# Shaping a minibinder for ubiquitin-like domain containing CTD phosphatase 1

The target is mammalian ubiquitin-like domain containing CTD phosphatase 1, and the sequence used here may cover just one domain. The site spans a set of strands, their neighboring loops and a partly helical tail.

Target sequence: MALPIIVKWGGQEYSVTTLSEDDTVLDLKQFLKTLTGVLPERQKLLGLKVKGKPAENDVKLGALKLKPNTKIMMMGTREESLEDVLGPPPDNDDVVNDFDIEKFFLQH

Starting minibinder, 89 residues: SKELKEAIKIIKKLLKSSGKSRELIRDIYLFLKNDFDPNDPESVDYLEDLLNYYGISKEIFKEFVKLFKKNKELLIDMFEKLYKFFQSQ

This is the structural model for those sequences.
Amino acid sequence: MALPIIVKWGGQEYSVTTLSEDDTVLDLKQFLKTLTGVLPERQKLLGLKVKGKPAENDVKLGALKLKPNTKIMMMGTREESLEDVLGPPPDNDDVVNDFDIEKFFLQH
Amino acid sequence: SKELKEAIKIIKKLLKSSGKSRELIRDIYLFLKNDFDPNDPESVDYLEDLLNYYGISKEIFKEFVKLFKKNKELLIDMFEKLYKFFQSQ
Repeated sequence: MALPIIVKWGGQEYSVTTLSEDDTVLDLKQFLKTLTGVLPERQKLLGLKVKGKPAENDVKLGALKLKPNTKIMMMGTREESLEDVLGPPPDNDDVVNDFDIEKFFLQH
Repeated sequence: SKELKEAIKIIKKLLKSSGKSRELIRDIYLFLKNDFDPNDPESVDYLEDLLNYYGISKEIFKEFVKLFKKNKELLIDMFEKLYKFFQSQ
């Protein structure tokens, strides 16, 4: 059965009507890629929870017990954007780990 | 400057909770600038989910929202400065 989901991204709403309860969160992300150009690994889907945490990619949409026309928000950037040129965020963020945030803000 | 010191403390907690501090700074800045309304329960729920991607505790999340309600412009300005600083590195 189709499971209508409304996805907010970039100031627009996208209606996803092509997915069923047997499809996964990853299937949703792959469909959203076709609409937005944002790769699934760069997508964060806000409003899809399992046990109070964001749902993992392998979770079936039927397990989320969504109501028809549930609204969620996607955060993510396309590869072509200025932020995409900087590449994915580093897994090890040494500069921020050594960063003296108190000195940075109190100097101004 | 009391609000500034309080904000620094909360941001410090956020950054210590996440191993992906640059990504966290970018996401929070963009969300606060474009989408967040602390009086909209849906918007607050979205922020909670965003912070959960980074493993941020519910207590730190509540402190952040409370501070944002007190001084929206301060937090946006602080995250903008952090974002721009780390982009220039």

All structures and changes in binding described here come from computation, and none has been checked by experiment. Each step makes substitutions in the baseline, the best design so far, and is compared with it.

## Helices 1 and 3: facing the tail and the loops

What happens when the binder takes I8M, D45Y and Q87N?

Prediction: a loss, so the baseline stays. In helix 1, Ile8 rests against target Ile101, Glu102, Phe105 and Leu106, whereas methionine reaches only Glu102 and Phe105. In helix 3, Tyr45 trades a salt bridge with target Lys49 for packing and a hydrogen bond to the target's Gly47 backbone. Binder position 87 stays peripheral. No single substitution can be blamed.

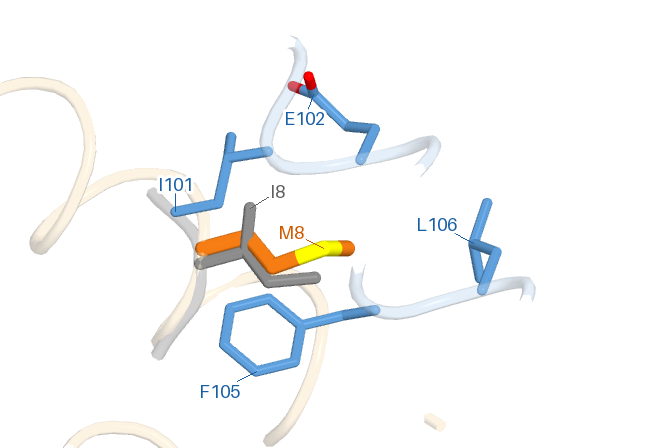
I8M beside target Ile101, Glu102, Phe105 and Leu106, with the old side chain gray, the new one orange and target residues blue. These views use one predicted model apiece and draw its polar contacts as dashes; the description keeps to bonds found in a majority of the models.

How do L4Y and I8L, both in helix 1, fare?

Prediction: no clear change, and neither is kept. Leu4 only grazes the target's tail, while tyrosine lies against target Phe105 and hydrogen-bonds to its backbone. Leu8 preserves isoleucine's contacts except target Leu106. An added hydrogen bond does not guarantee a predicted gain.

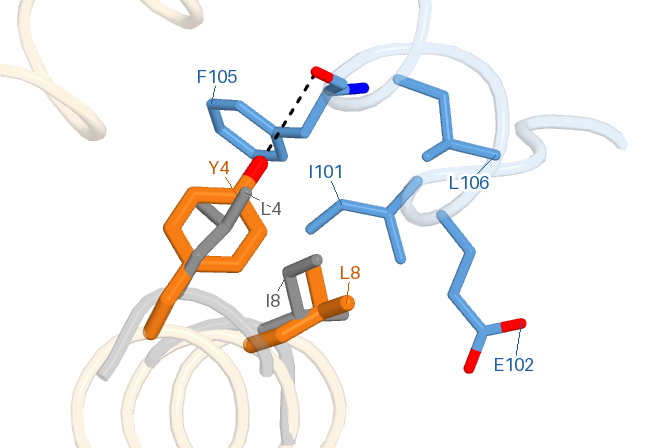
I8L and L4Y with target Ile101, Glu102, Phe105 and Leu106.

What follows from changing charges with R26M, E42K and N52D?

Prediction: about as likely to bind, by the model, so the baseline stands. Met26 in helix 2 removes a positive charge near target Lys44, but Asp52 in helix 3 loses a hydrogen bond to the target's Gly52 backbone. Binder position 42 hardly engages either way. Small effects may cancel.

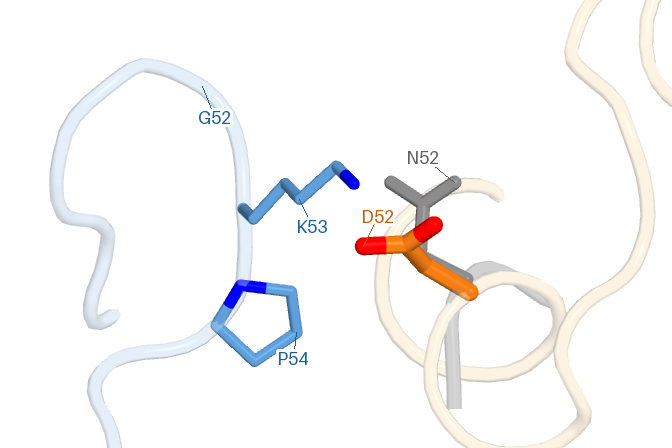
N52D next to target Gly52, Lys53 and Pro54.

## Helices 2 and 3: around target Lys44

Does L30N, in helix 2, make a difference?

Prediction: essentially none, and Leu30 stays. Neither side chain makes lasting contact with the target, which probably explains why a polar residue can stand in for a hydrophobic one.

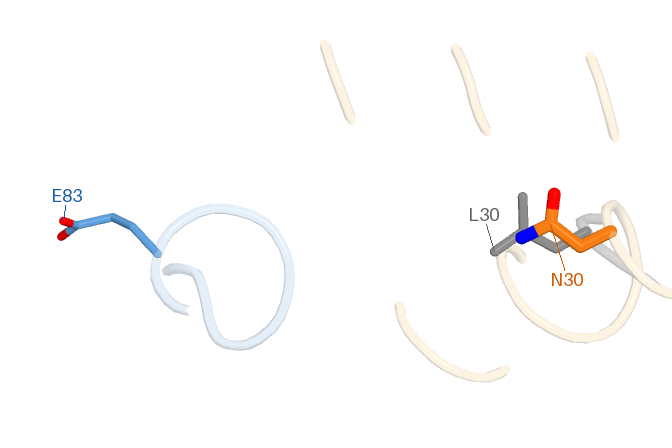
L30N shown with target Glu83.

What about E23D, R26L and D27E along the same helix?

Prediction: the set is expected to reduce affinity and is dropped. Binder Glu23 and Asp27 both form salt bridges with target Lys44. Glu27 keeps its bridge and its contact with target Met75, but the shorter Asp23 loses its partner, and Leu26 finds none. Lost reach at position 23 is one possible cause.

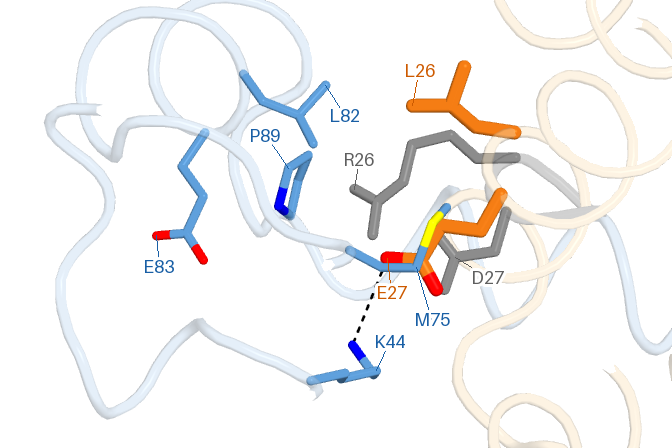
D27E and R26L with target Lys44, Met75, Leu82, Glu83 and Pro89.

How does the binder respond to R26K, Y53N and K81I?

Prediction: a large loss, leaving the baseline unchanged. The variant cannot be placed reliably on the target, so only the old contacts offer clues. Binder Tyr53 covers target Lys44, Leu46 and Pro54, and binder Lys81 leans on target Phe104. Small, polar asparagine may be a poor replacement for tyrosine's packing, though its effect is not isolated.

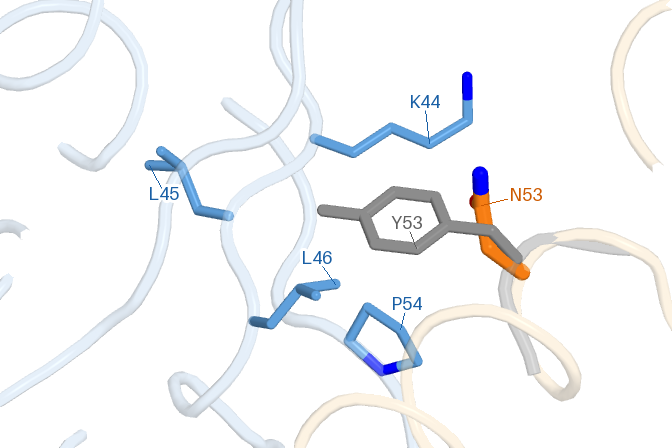
Y53N, laid onto the earlier design's pose, with target Lys44, Leu45, Leu46 and Pro54.

## Helix 5 and the loop after helix 1

What does moving a side-chain branch with L82I do?

Prediction: little changes, so leucine remains. From helix 5, Leu82 touches target Phe99, Phe104 and Phe105, and isoleucine misses Phe104. Elsewhere binder Leu15 picks up target Phe99, while binder Glu23 loses its bridge to target Lys44. These shifts appear to balance.

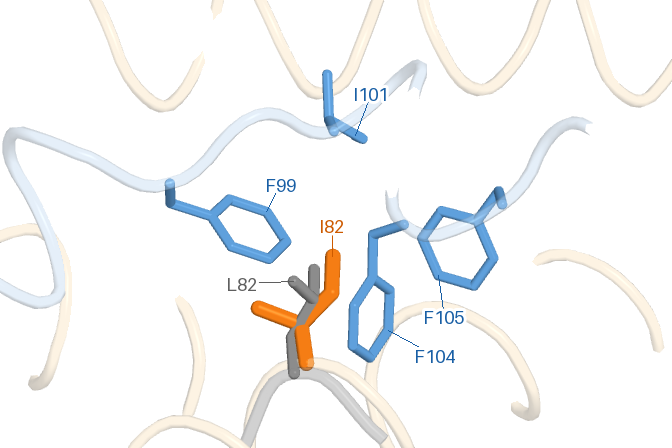
L82I among target Phe99, Ile101, Phe104 and Phe105.

Where do S18A, K20G and D45S lead?

Prediction: a gain, and this becomes the baseline. Ala18, like the serine before it, makes no stable contact, while Gly20 in the loop brushes target Asp93, Val96 and Asn97. In helix 3, Ser45 replaces the salt bridge to target Lys49 with hydrogen bonds. Binder Asp35 also gains a bridge to target Lys8. Alanine may steady helix 1 and glycine may ease the turn, but the credit cannot be divided.

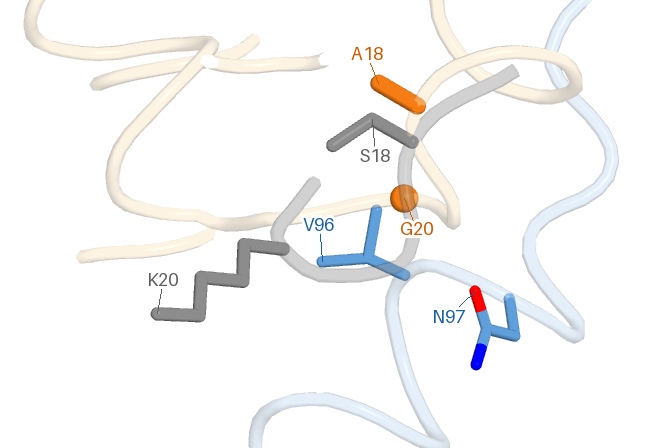
K20G and S18A near target Val96 and Asn97, with the old binder laid onto the new pose.

## Around target Pro54 and Phe105

What is the effect of D49F in helix 3?

Prediction: much less likely to bind, by the model, so Asp49 stays. The aspartate pairs with target Lys49 and hydrogen-bonds to the target's Gly47 backbone. Phenylalanine spreads across that loop but can make neither interaction, and binder Ser45 also loses a hydrogen bond to Lys49. This spot seems to need a polar partner more than extra packing.

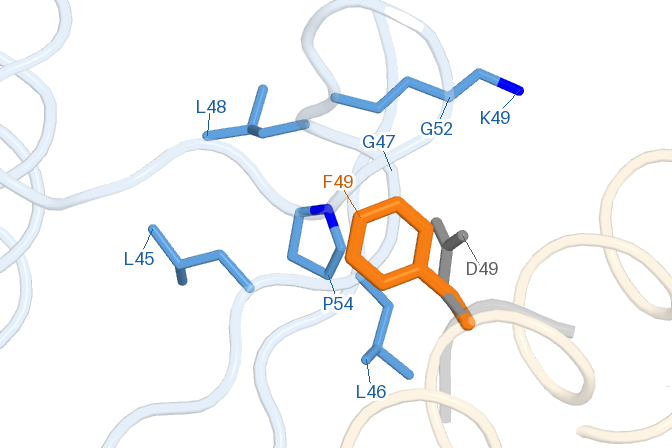
D49F with target Leu46, Gly47, Leu48, Lys49 and Pro54.

How do L4R and Y53I compare with the baseline?

Prediction: the pair is expected to enhance affinity, and both carry forward. Where Leu4 touches target Leu106, Arg4 lies along target Phe105 and hydrogen-bonds to its backbone. Ile53 keeps target Lys44 and Pro54 while giving up Leu45 and Leu46. Helix 2 also engages further: binder Arg22 bonds to the target's Leu86 backbone, and binder Glu23 pairs with target Arg42. The benefit may lie partly in this wider adjustment.

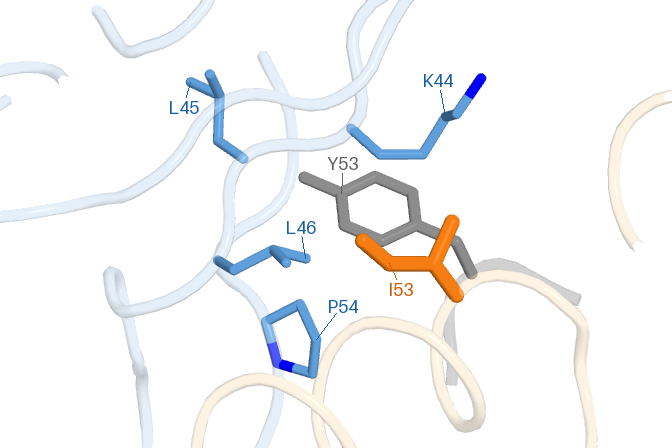
Y53I against target Lys44, Leu45, Leu46 and Pro54.

What comes of R4S and I11L in helix 1?

Prediction: a loss, and neither is adopted. Ser4 gives up both of arginine's interactions with target Phe105, whereas Leu11 meets target Ile101 just as isoleucine does. The short side chain at binder position 4 is therefore the likelier cause.

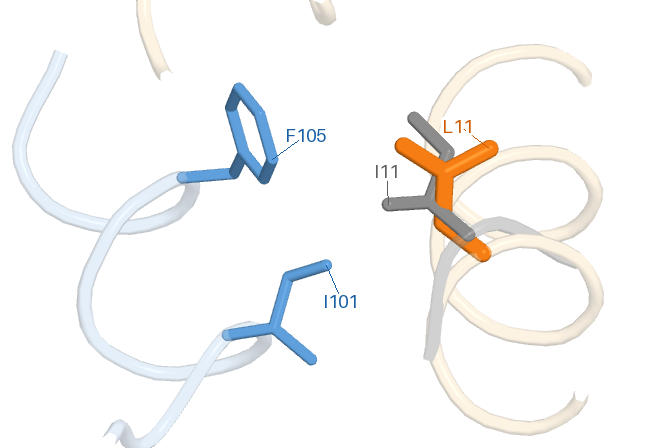
I11L beside target Ile101 and Phe105.

What if N52K in helix 3 is paired with F86Y in helix 5?

Prediction: less likely to bind, by the model, so the baseline holds. Lys52 adds a hydrogen bond to the target's Gly52 backbone, and Tyr86 retains target Val96 and Phe99. These local contacts do not explain the result, although binder Arg26 and Tyr83 both lose their packing against target Val85.

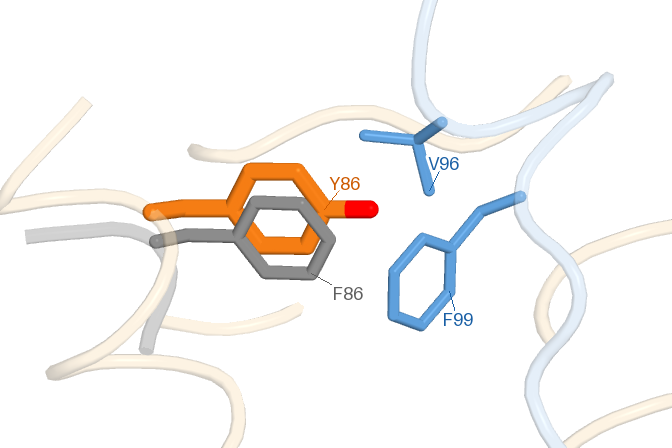
F86Y with target Val96 and Phe99.

## The strand face and the tail's phenylalanines

How does the combination L15M, L50K and I53V turn out?

Prediction: a large loss, and it is discarded. No dependable bound arrangement emerges. In the baseline, Leu50 sits against target Lys44 and Leu46, Ile53 meets target Lys44 and Pro54, and Leu15 is marginal. Lys50 would bring a positive charge close to Lys44, a plausible penalty, and the smaller Val53 may thin the packing.

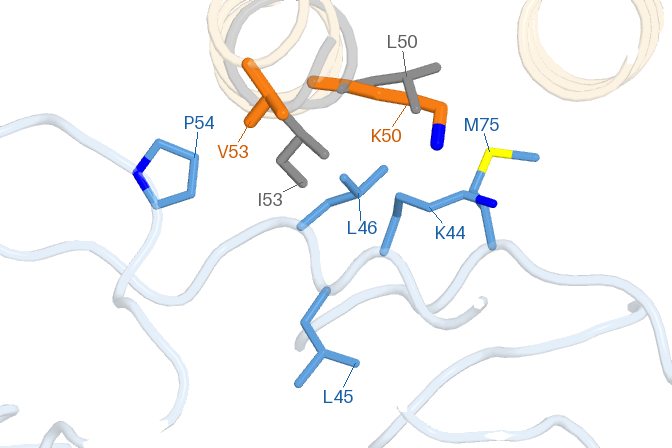
L50K and I53V, laid onto the earlier design's pose, with target Lys44, Leu46, Pro54 and Met75.

What do R22F in helix 2 and L82H in helix 5 bring?

Prediction: they are expected to reduce affinity sharply and are not kept. Phe22 still touches target Leu86 but cannot supply arginine's hydrogen bonds to the backbone of Leu86 and Pro88. The more polar His82 holds target Phe99 while losing Phe104 and Phe105. Either change could matter.

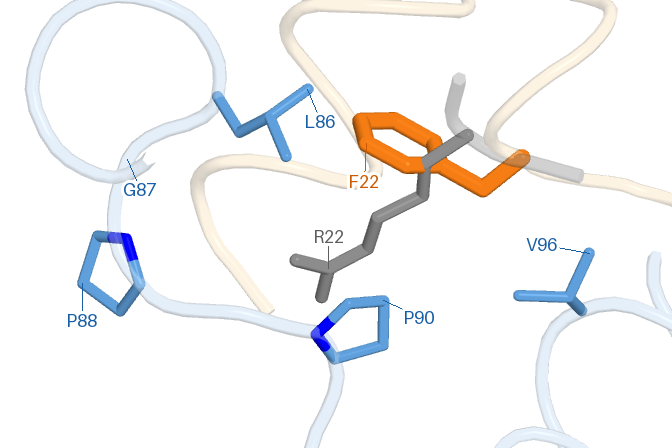
R22F with target Leu86, Gly87, Pro88, Pro90 and Val96.

And what of R22Y, Y46F and L50A?

Prediction: far less likely to bind, by the model, so the baseline remains. Tyr22 rests on target Pro88 without arginine's backbone bonds. In helix 3, Phe46 lacks tyrosine's hydroxyl and loses the bond to the target's Lys71 backbone, while Ala50 no longer reaches target Lys44. The missing hydrogen bonds and smaller side chain may all contribute.

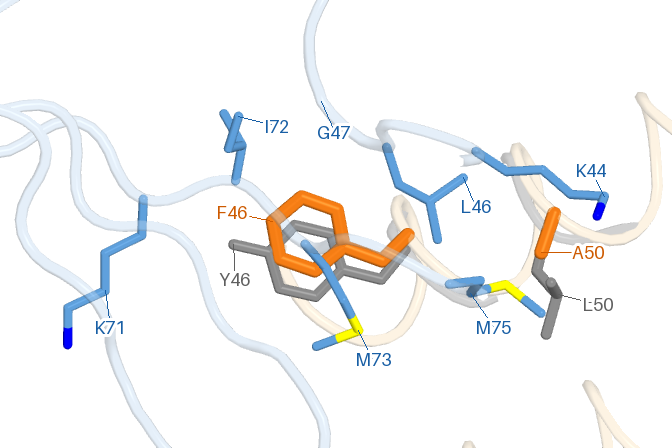
Y46F and L50A facing target Lys44, Leu46, Lys71, Met73 and Met75.

Which way do D27H and L82F move the design?

Prediction: a large loss, and both are set aside. His27 keeps target Met75 but forfeits the salt bridge to target Lys44. Phe82 retains the target's phenylalanine cluster and adds Ile101. The lost negative charge is the more evident suspect, though crowding by the larger ring cannot be excluded.

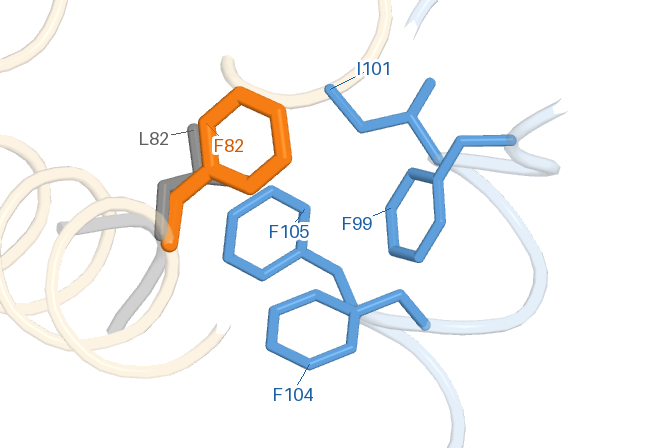
L82F among target Phe99, Ile101, Phe104 and Phe105.

## The edges: near target His108 and Lys8

What does K81H in helix 5 do alone?

Prediction: no appreciable change, so Lys81 stays. Both side chains lie against target Phe104, but only lysine hydrogen-bonds to the target's His108 backbone. That bond, at the very end of the target chain, appears to add little.

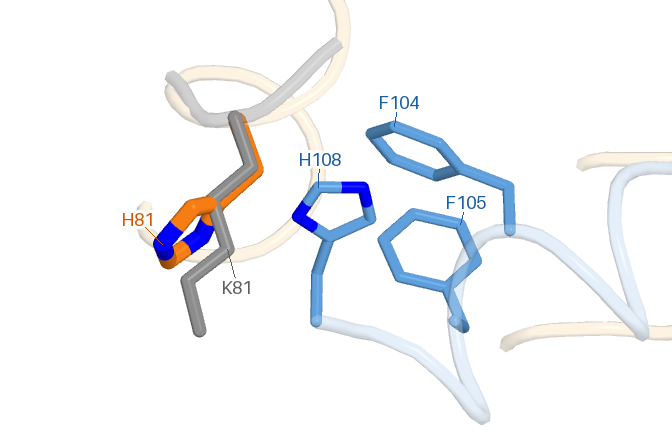
K81H beside target Phe104, Phe105 and His108.

What results from lengthening an acid in helix 2 with D35E?

Prediction: a gain, making this the new baseline. Glu35 keeps contact with target Met73 yet loses aspartate's salt bridge to target Lys8, while binder Arg22 newly touches target Pro90. The substitution stands alone and earns the credit, but these contacts do not readily explain why.

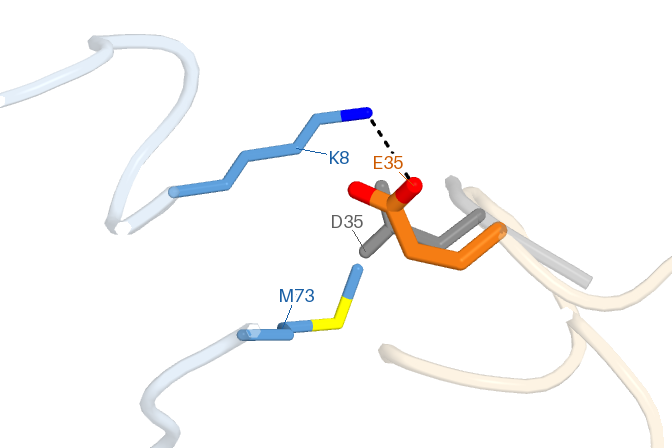
D35E with target Lys8 and Met73.

How do S45D, K81H and L82A perform together?

Prediction: the trio is expected to reduce affinity and is not retained. Asp45 restores the salt bridge to target Lys49, and His81 touches target Phe104 and His108. Ala82 scarcely reaches the phenylalanines that leucine contacts, and binder Arg22 loses its backbone bonds. Since K81H alone is roughly neutral, the trimmed position 82 is a reasonable suspect, possibly along with S45D.

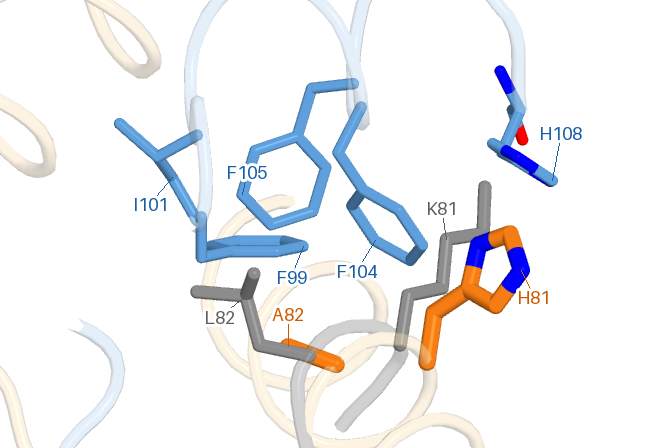
K81H and L82A with target Phe99, Ile101, Phe104, Phe105 and His108.

## The whole interface

The best design overall carries L4R, S18A, K20G, D35E, D45S and Y53I. By the model, it is far more likely to bind than the starting design, and its interface is predicted with confidence.

Final sequence: SKERKEAIKIIKKLLKSAGGSRELIRDIYLFLKNEFDPNDPESVSYLEDLLNIYGISKEIFKEFVKLFKKNKELLIDMFEKLYKFFQSQ

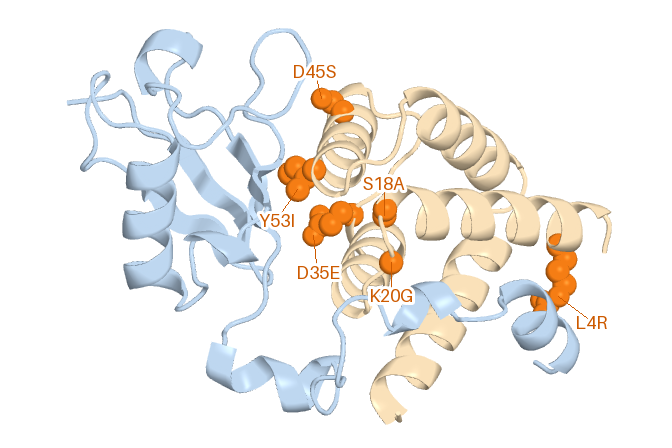
The final complex, with the target pale blue, the binder pale orange and side chains that differ from the start as orange spheres.

On the target's strands and loops, the predictions favor hydrophobic packing bordered by acids and hydrogen-bonding groups. Binder Phe31, Tyr46, Leu50 and Ile53 together cover target Leu46, Pro54, Met73 and Met75. Binder Glu23 and Asp27 pair with target Lys44, while binder Asp49 and Ser45 hold target Lys49. At binder position 35, glutamate is preferred to aspartate.

Along the tail, they favor nonpolar side chains at binder positions 8, 11, 78, 82, 85 and 86, facing target Phe99, Ile101, Phe104 and Phe105, with leucine or isoleucine at 82. Long hydrogen-bond donors, binder Arg4 and Arg22, reach the target's backbone.

The clearest thing to avoid is phenylalanine in place of binder Asp49. Combined substitutions also argue, less directly, against removing the binder's acid at 27, making 22 aromatic, putting lysine or alanine at 50, shortening 4 to serine, or using small or polar residues at 53 and 82.